The starting design is a 124-residue nanobody (VHH) set against the helical and strand surface of U6 snRNA-associated Sm-like protein LSm3.

Target sequence: MADDADQQQTTNTVEEPLDLIRLSLDERIYVKMRNDRELRGRLHAYDQHLNMILGDVEETVTTIEIDEETYEEIYKSTKRNIPMLFVRGDGVVLVAPPLRVG

Starting nanobody: QVQLQESGGGLVQPGGSLRLSCAASGFTISDSWMSWVRQAPEKGLEWVSTIKSRSGKTYYKDSVKGRFTVSRDNAKNTLYLQMNSLKPEDAAQYYCARGIIFIPRRAGIIFDLRGQGTQVTVSS

Backbone model:
């Protein structure tokens, strides 16, 4: 009975996020943002709120535009390089250490 | 096609040892960060150890440091976890995994590839 209650209280608790993020210091990482922005850059620093400083960043933004002649949806991706970028933690959907986007 | 298959789990007495193996197919393990994670009944997934692709450097959760050793054999495309001085709290389903994906909003981890796991049981 008491053991079951303890299990229920802790079943939604997962690994400390900071343990995994610290492994990525000085590594290129992938960061998915909420607004269809994807970032690939070297992790210089992070804090307890998961705000991050990335270097040598490649940003990919995907947008949908409507062709005014055909009325079809057009998916466009733009890429840009950003030497140094501050990332607010509250906008981050996921962080993945060096793996291909797939 | 792309798969991870764990083996080597079993029943062991406290203080005993086990060596887990993880055979990879469809990709080269030295090209990826490879991790061991574990899950006890009705608990969340817990990170145990990682070996990095580039440097081969190894990292461990504090509670297993000094007792567990992660390694790989690139010729066999196999990841290993040597577990010594096993404790009852080490009992869990152990998975090998490719990549570490952190999801801040849920304070959780997921992986882009994970095996089915192998059970480690430590008798009290």
């Amino acid at each position: 009975m008491a053991d079951d209650a303890d299990q229920q209280q802790t079943t939604n608790t997962v690994e400390e996020p900071l343990d995994l993020i610290r492994l990525s210091l000085d590594e290129r990482i992938y960061v998915k943002m909420r607004n269809d922005r994807e970032l690939r850059g070297r992790l210089h620093a992070y804090d307890q709120h998961l705000n991050m400083i990335l270097g040598d960043v490649e940003e990919t933004v995907t947008t949908i535009e409507i062709d005014e002649e055909t009325y079809e949806e057009i998916y466009k991706s733009t890429k840009r390089n950003i030497p140094m970028l501050f990332v607010r933690g509250d906008g981050v959907v996921l962080v993945a250490p060096p793996l291909r986007v797939g | 096609q792309v798969q991870l298959q764990e083996s080597g789990g079993g029943l062991v007495q406290p203080g005993g040892s086990l060596r887990l193996s993880c055979a990879a197919s469809g990709f080269t393990i030295s090209d990826s960060w490879m991790s061991w994670v574990r899950q006890a009944p009705e608990k969340g997934l817990e990170w145990v150890s990682t070996i990095k692709s580039r440097s081969g450097k190894t990292y461990y959760k504090d509670s297993v440091k000094g007792r567990f050793t992660v390694s790989r054999d690139n010729a066999k495309n196999t990841l290993y976890l040597q577990m010594n001085s096993l404790k009852p709290e080490d009992a869990a389903q152990y998975y090998c995994a490719r990549g570490i994906i952190f999801i801040p909003r849920r304070a959780g981890i997921i992986f882009d590839l994970r095996g089915q796991g192998t059970q480690v049981t430590v008798s009290s």

Every structure and binding effect here comes from computation, not measurement. Numbering runs sequentially along each chain rather than by an antibody scheme.

The nanobody's W33 (CDR1) and T50, K52 and Y59 (CDR2) gather around target L23. K52 also hydrogen-bonds to that leucine's backbone and, like binder R54, forms a salt bridge with target E27. Framework W47 and CDR3 I109 cover target L20. Elsewhere in CDR3, I100, I101 and P104 meet target P97, L94, L50 and V92, while F102 lies among target P17, I21, L50 and V95, with a backbone hydrogen bond to V95. Binder R105 sits near the like-charged target R34.

Each step mutates the template, meaning the best nanobody so far.

## Step 1: A107V

A107V comes out behind in the prediction and is dropped. The CDR3 alanine grazes target V14 and P17, whereas the valine variant cannot be placed reliably. A side chain that branches next to the backbone may suit this loop poorly, but there are no new contacts to check that against.

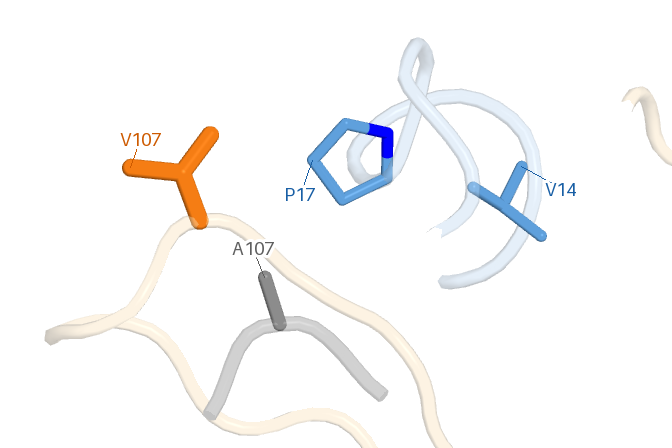
A107V beside target V14 and P17, with the old side chain in gray, the new one in orange and target residues in blue. These views use one predicted model apiece and draw its polar contacts as dashes; the text follows the consensus of the predictions, so the two can differ.

## Step 2: I103W

With I103W, also in CDR3, the design falls behind in the prediction. Isoleucine makes light contact with target strand residues V93 and L94, and tryptophan leaves the binding mode uncertain. The indole may be too bulky to lie along this strand. I103 stays.

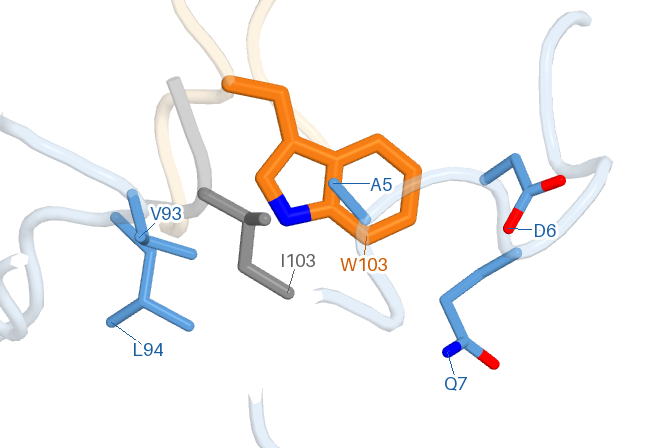
I103W with target V93, L94 and A5 to Q7.

## Step 3: R106N

R106N finishes level with the template in the prediction and is not kept. Neither side chain at this CDR3 position holds a lasting contact with the target, which may be why removing the charge matters little.

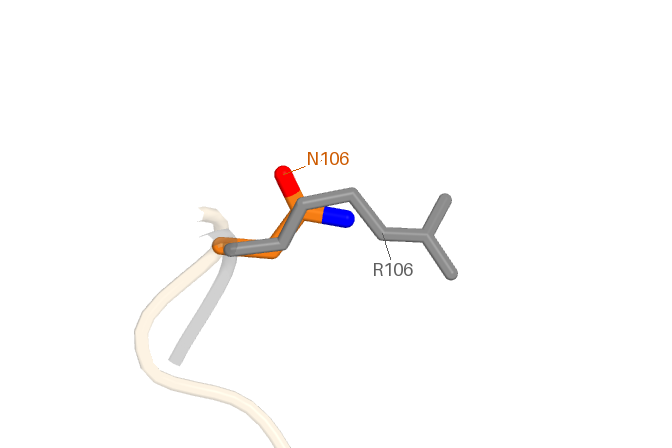
R106N, with no target residue near enough to draw.

## Step 4: A107N

The prediction puts A107N ahead, and it enters the template. Where alanine only brushes target V14 and P17, asparagine rests against P17. Asparagine is polar and branches farther from the backbone than valine, so it may reach the proline ring without disturbing the loop.

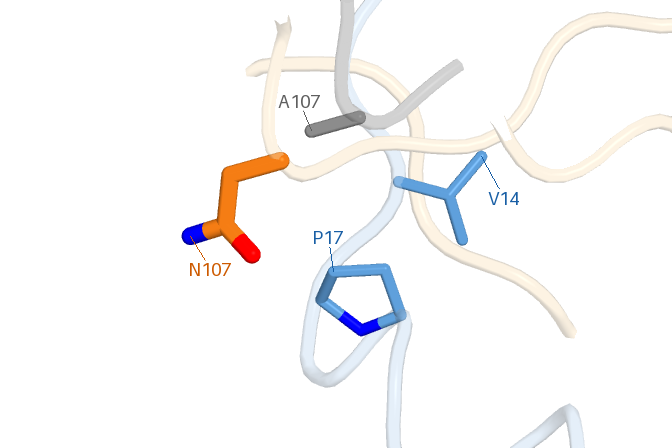
A107N near target V14 and P17.

## Step 5: Y59I

Y59I lands behind in the prediction, so CDR2 keeps its tyrosine. Both residues lean on target L23, though a flat ring may cover the leucine better than a branched chain. Elsewhere, binder I103 loses target L94 and binder L45 gains target V14, so the cost need not be local.

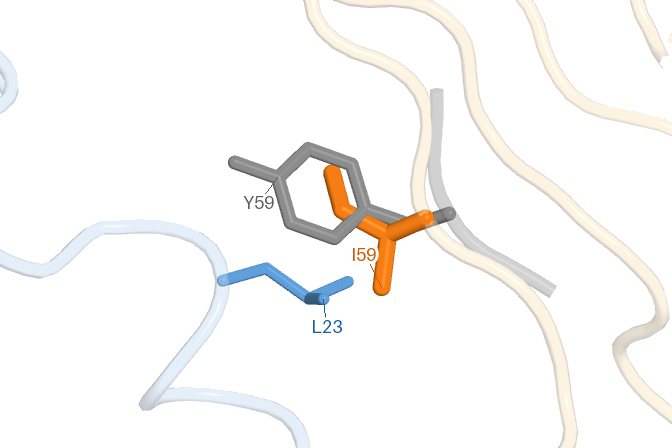
Y59I next to target L23.

## Step 6: I100L

I100L comes out about even in the prediction, leaving the template unchanged. The CDR3 isoleucine skims target V95, A96 and P97, and leucine adds faint contacts with target L20 and L23. Binder L45, I101 and F102 gain target V14, A96 and L50 respectively, but F102 loses target L20. Either isomer seems to fit this nonpolar spot.

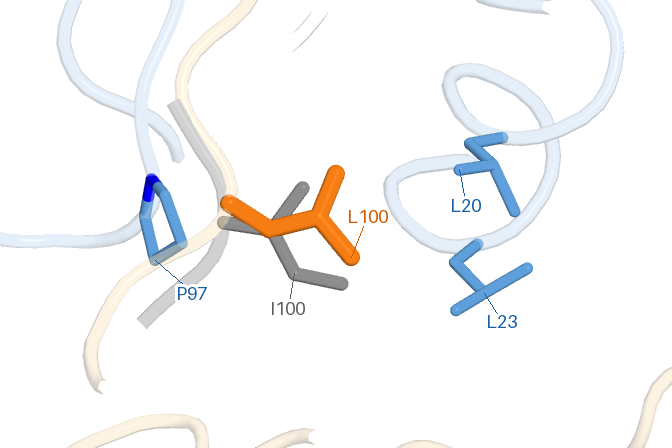
I100L among target L20, L23 and P97.

## Step 7: D31E, I100L and F102Y

Together, D31E, I100L and F102Y come out ahead in the prediction, and all three are carried forward. In CDR1, D31 forms a salt bridge with target R100, whereas E31 merely grazes target V101. Binder L100 repeats its light contacts from step 6.

Binder F102 lies against target L20, I21 and V95 in the outgoing template. Y102 lies against target P17, I21 and L50, keeping the backbone bond to V95. Binder L45, I101 and P104 also gain target V14, A96 and V93 respectively. I100L alone is neutral, but this step cannot divide the credit among the three.

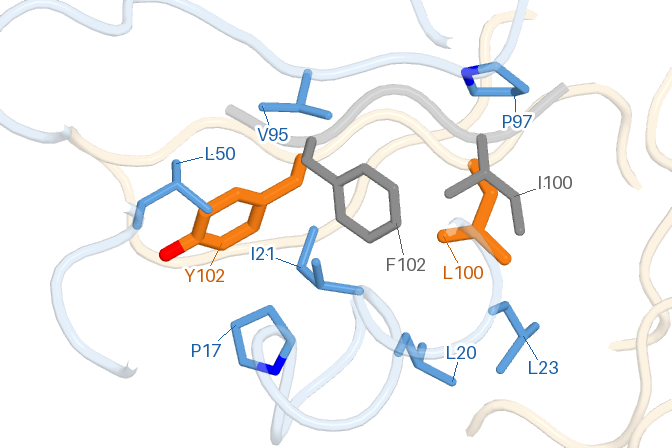
F102Y and I100L with target P17, L20, I21, L23, L50, V95 and P97.

## Step 8: F111V

F111V trails the template in the prediction and is set aside. The CDR3 phenylalanine rests on target V14, while valine finds no stable partner and the nanobody shifts. Binder L45 loses target V14, and binder I109 loses both its backbone bond to V14 and its contact with target P17, although binder L100 gains target L20. A large ring here may help hold the loop in position.

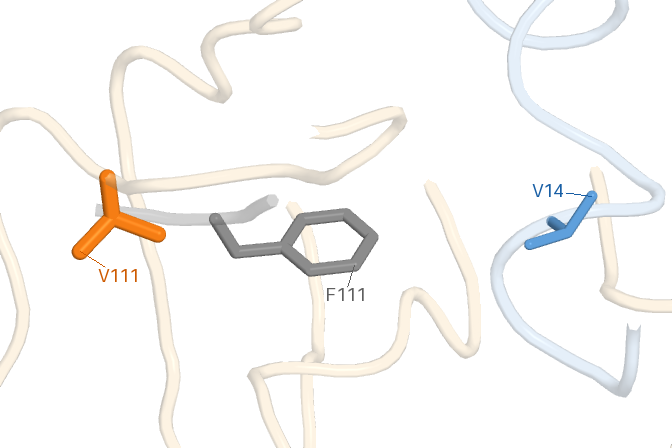
F111V beside target V14.

## Step 9: R98H, I103Y and D112S

The CDR3 combination of R98H, I103Y and D112S comes out far behind in the prediction and is discarded. Beforehand, R98 has no lasting target contact, I103 sits on target L94 and D112 brushes target L99. Afterwards, no dependable arrangement emerges. An aromatic at 103 echoes step 2, but the loss of two charges could also reshape the loop.

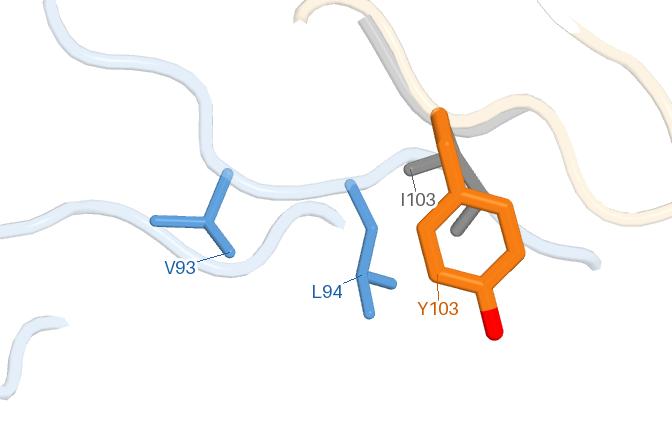
I103Y near target V93 and L94.

## Step 10: T50L, R98Y and F111E

T50L, R98Y and F111E together draw level in the prediction, and the template stands. Binder position 50 contacts target L23 as either residue. Y98 lightly reaches target L99 and R100 where arginine has no steady partner, and E111 gives up the phenylalanine's contact with target V14.

The nanobody moves, bringing its W33, W47 and Y59 onto target L20, V14 and N12 respectively. Its L45 leaves target N12 and V14, and its I109 loses the backbone bond to V14. Gains and losses may cancel, so none of the three is shown to be harmless alone.

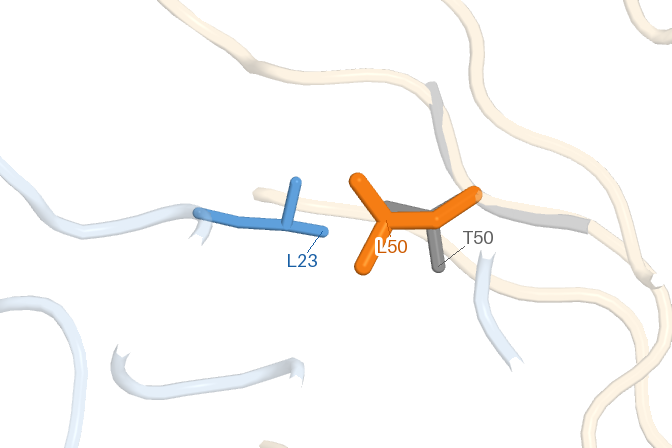
T50L at target L23, with the old binder laid onto the new pose.

## Step 11: G108S

G108S moves ahead in the prediction and joins the template. The CDR3 glycine skims target T13, V14 and P17, while serine settles against T13. Binder L100 gains target L20, although two hydrogen bonds disappear, from binder I109 to target V14 and from binder R114 to target N12. Serine may help by adding a small contact surface and limiting the loop's flexibility.

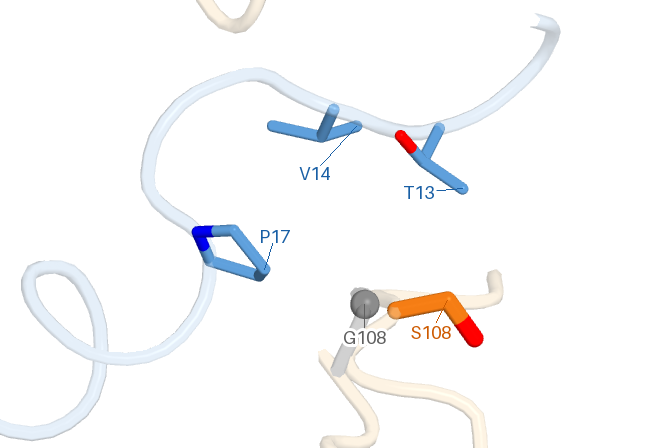
G108S with target T13, V14 and P17.

## Step 12: Y59E, N107T and S108Y

The prediction places Y59E, N107T and S108Y far behind as a group, and none is retained. Local contacts change little: position 59 still meets target L23, 108 still meets target T13, and 107 grazes target V14 and P17 instead of T13 and P17. However, binder T50, L100 and Y102 lose target L23, L20 and I21 respectively, all on the helix. A charge beside leucine, branching at 107 or bulk at 108 could each contribute.

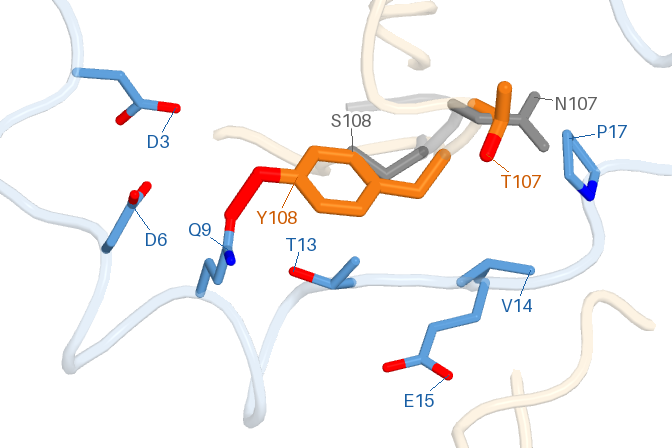
S108Y and N107T near target residues including T13, V14, E15 and P17, with the old binder laid onto the new pose.

## Step 13: K57A

K57A ends up neither ahead nor behind in the prediction, and the lysine stays. This CDR2 position makes no persistent target contact before or after, consistent with a side chain outside the interface.

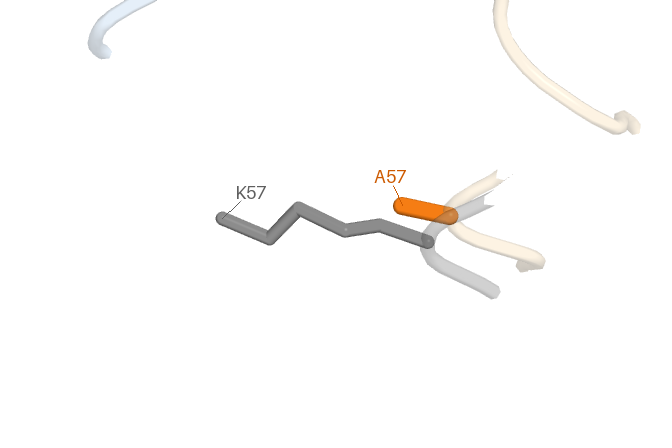
K57A, with no target residue within drawing distance.

## Step 14: Y102F

The reversion Y102F comes out behind in the prediction, so tyrosine remains. Both rings contact target P17, I21 and L50, and the backbone bond to target V95 persists, but only tyrosine reaches target L18. Binder L100 also loses target L20, while binder I109 trades its packing against target V14 for a backbone bond. This isolates the hydroxyl as useful in the current template, perhaps because it extends the ring's reach along the helix.

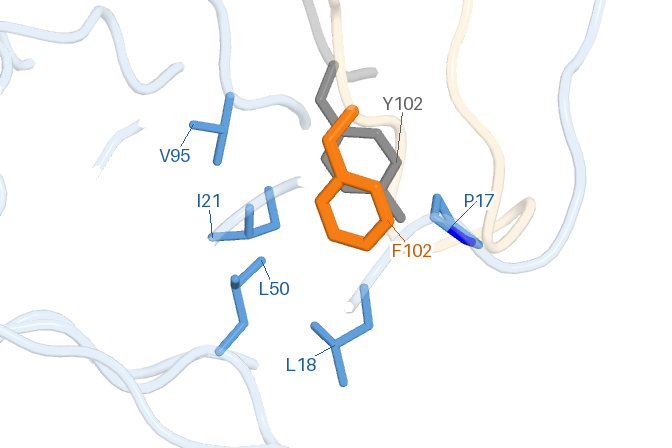
Y102F among target P17, L18, I21, L50 and V95.

## Step 15: F111Y

With F111Y, the design pulls ahead in the prediction and becomes the template. Phenylalanine by now only brushes target V14, tyrosine has no steady partner on the target, and binder I109 loses its contact with V14. The contacts do not explain the gain. An effect on the loop's own shape or solvation is possible.

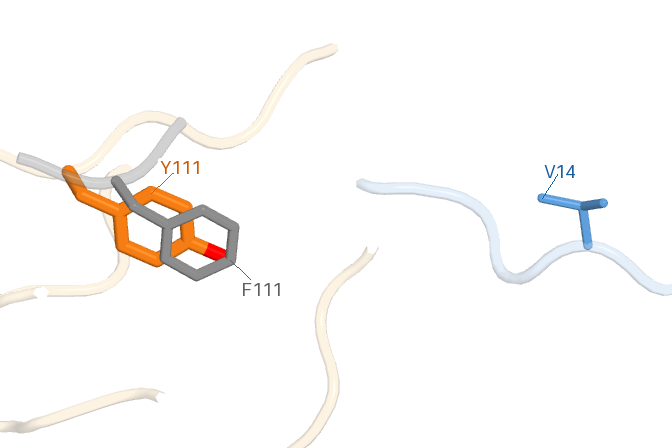
F111Y near target V14.

## Step 16: K52F

K52F falls far behind in the prediction, and CDR2 keeps its lysine. Phenylalanine lies against target L23, S24 and E27, but cannot reproduce the lysine's salt bridge to E27 or its hydrogen bond to the L23 backbone. Binder W33 leaves target L23 and E27 and gains I29, and binder T50 also loses L23. A new hydrogen bond from binder S55 to target E27 does not appear to compensate, suggesting that the lysine's polar contacts anchor this side of the interface.

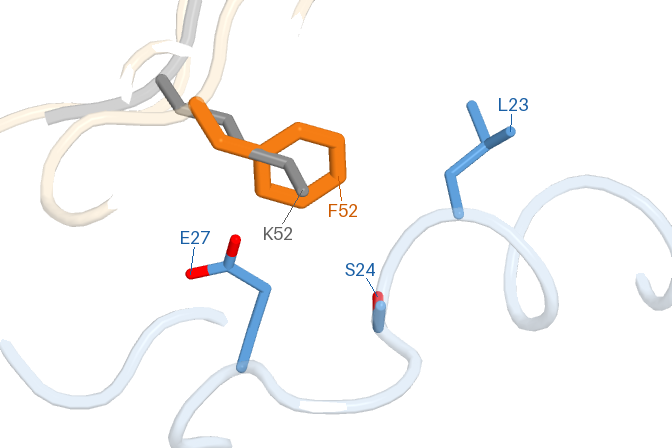
K52F with target L23, S24 and E27.

## The resulting design

The best design overall is the template from step 15, carrying D31E, I100L, F102Y, A107N, G108S and F111Y. It comes out far ahead of the start in the prediction, with a confidently modelled interface.

Final nanobody: QVQLQESGGGLVQPGGSLRLSCAASGFTISESWMSWVRQAPEKGLEWVSTIKSRSGKTYYKDSVKGRFTVSRDNAKNTLYLQMNSLKPEDAAQYYCARGLIYIPRRNSIIYDLRGQGTQVTVSS

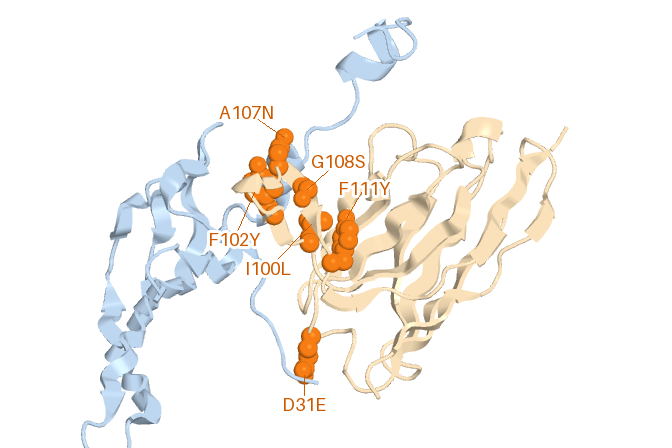
The whole final complex, with the target in pale blue, the binder in pale orange and the side chains that differ from the start as orange spheres.

## What LSm3 wants from a binder

The predictions favor nonpolar cover over the target's helix and strand, fixed by a few polar contacts. Around target L23, that means binder W33, T50 and an aromatic Y59, with K52 supplying a positive charge for target E27 and a donor for the L23 backbone. Binder W47, L100 and I109 provide hydrophobic cover for target L20.

In CDR3, tyrosine is favored over phenylalanine at 102, where the side chain meets target P17, L18, I21 and L50 and the backbone pairs with target V95. The binder's aliphatic I101, I103 and P104 follow the target stretch from V92 to A96. Modest polar residues, asparagine at 107 and serine at 108, are preferred farther along the loop, as is tyrosine at 111 despite its lack of steady contact. The mutations tried at binder 57 and 106 make little difference.

The predictions disfavor phenylalanine at binder position 52 strongly, and also isoleucine at 59, tryptophan at 103 and valine at 107 or 111. Glutamate at 59, threonine at 107 and tyrosine at 103 or 108 call for caution, though they appear only in combinations.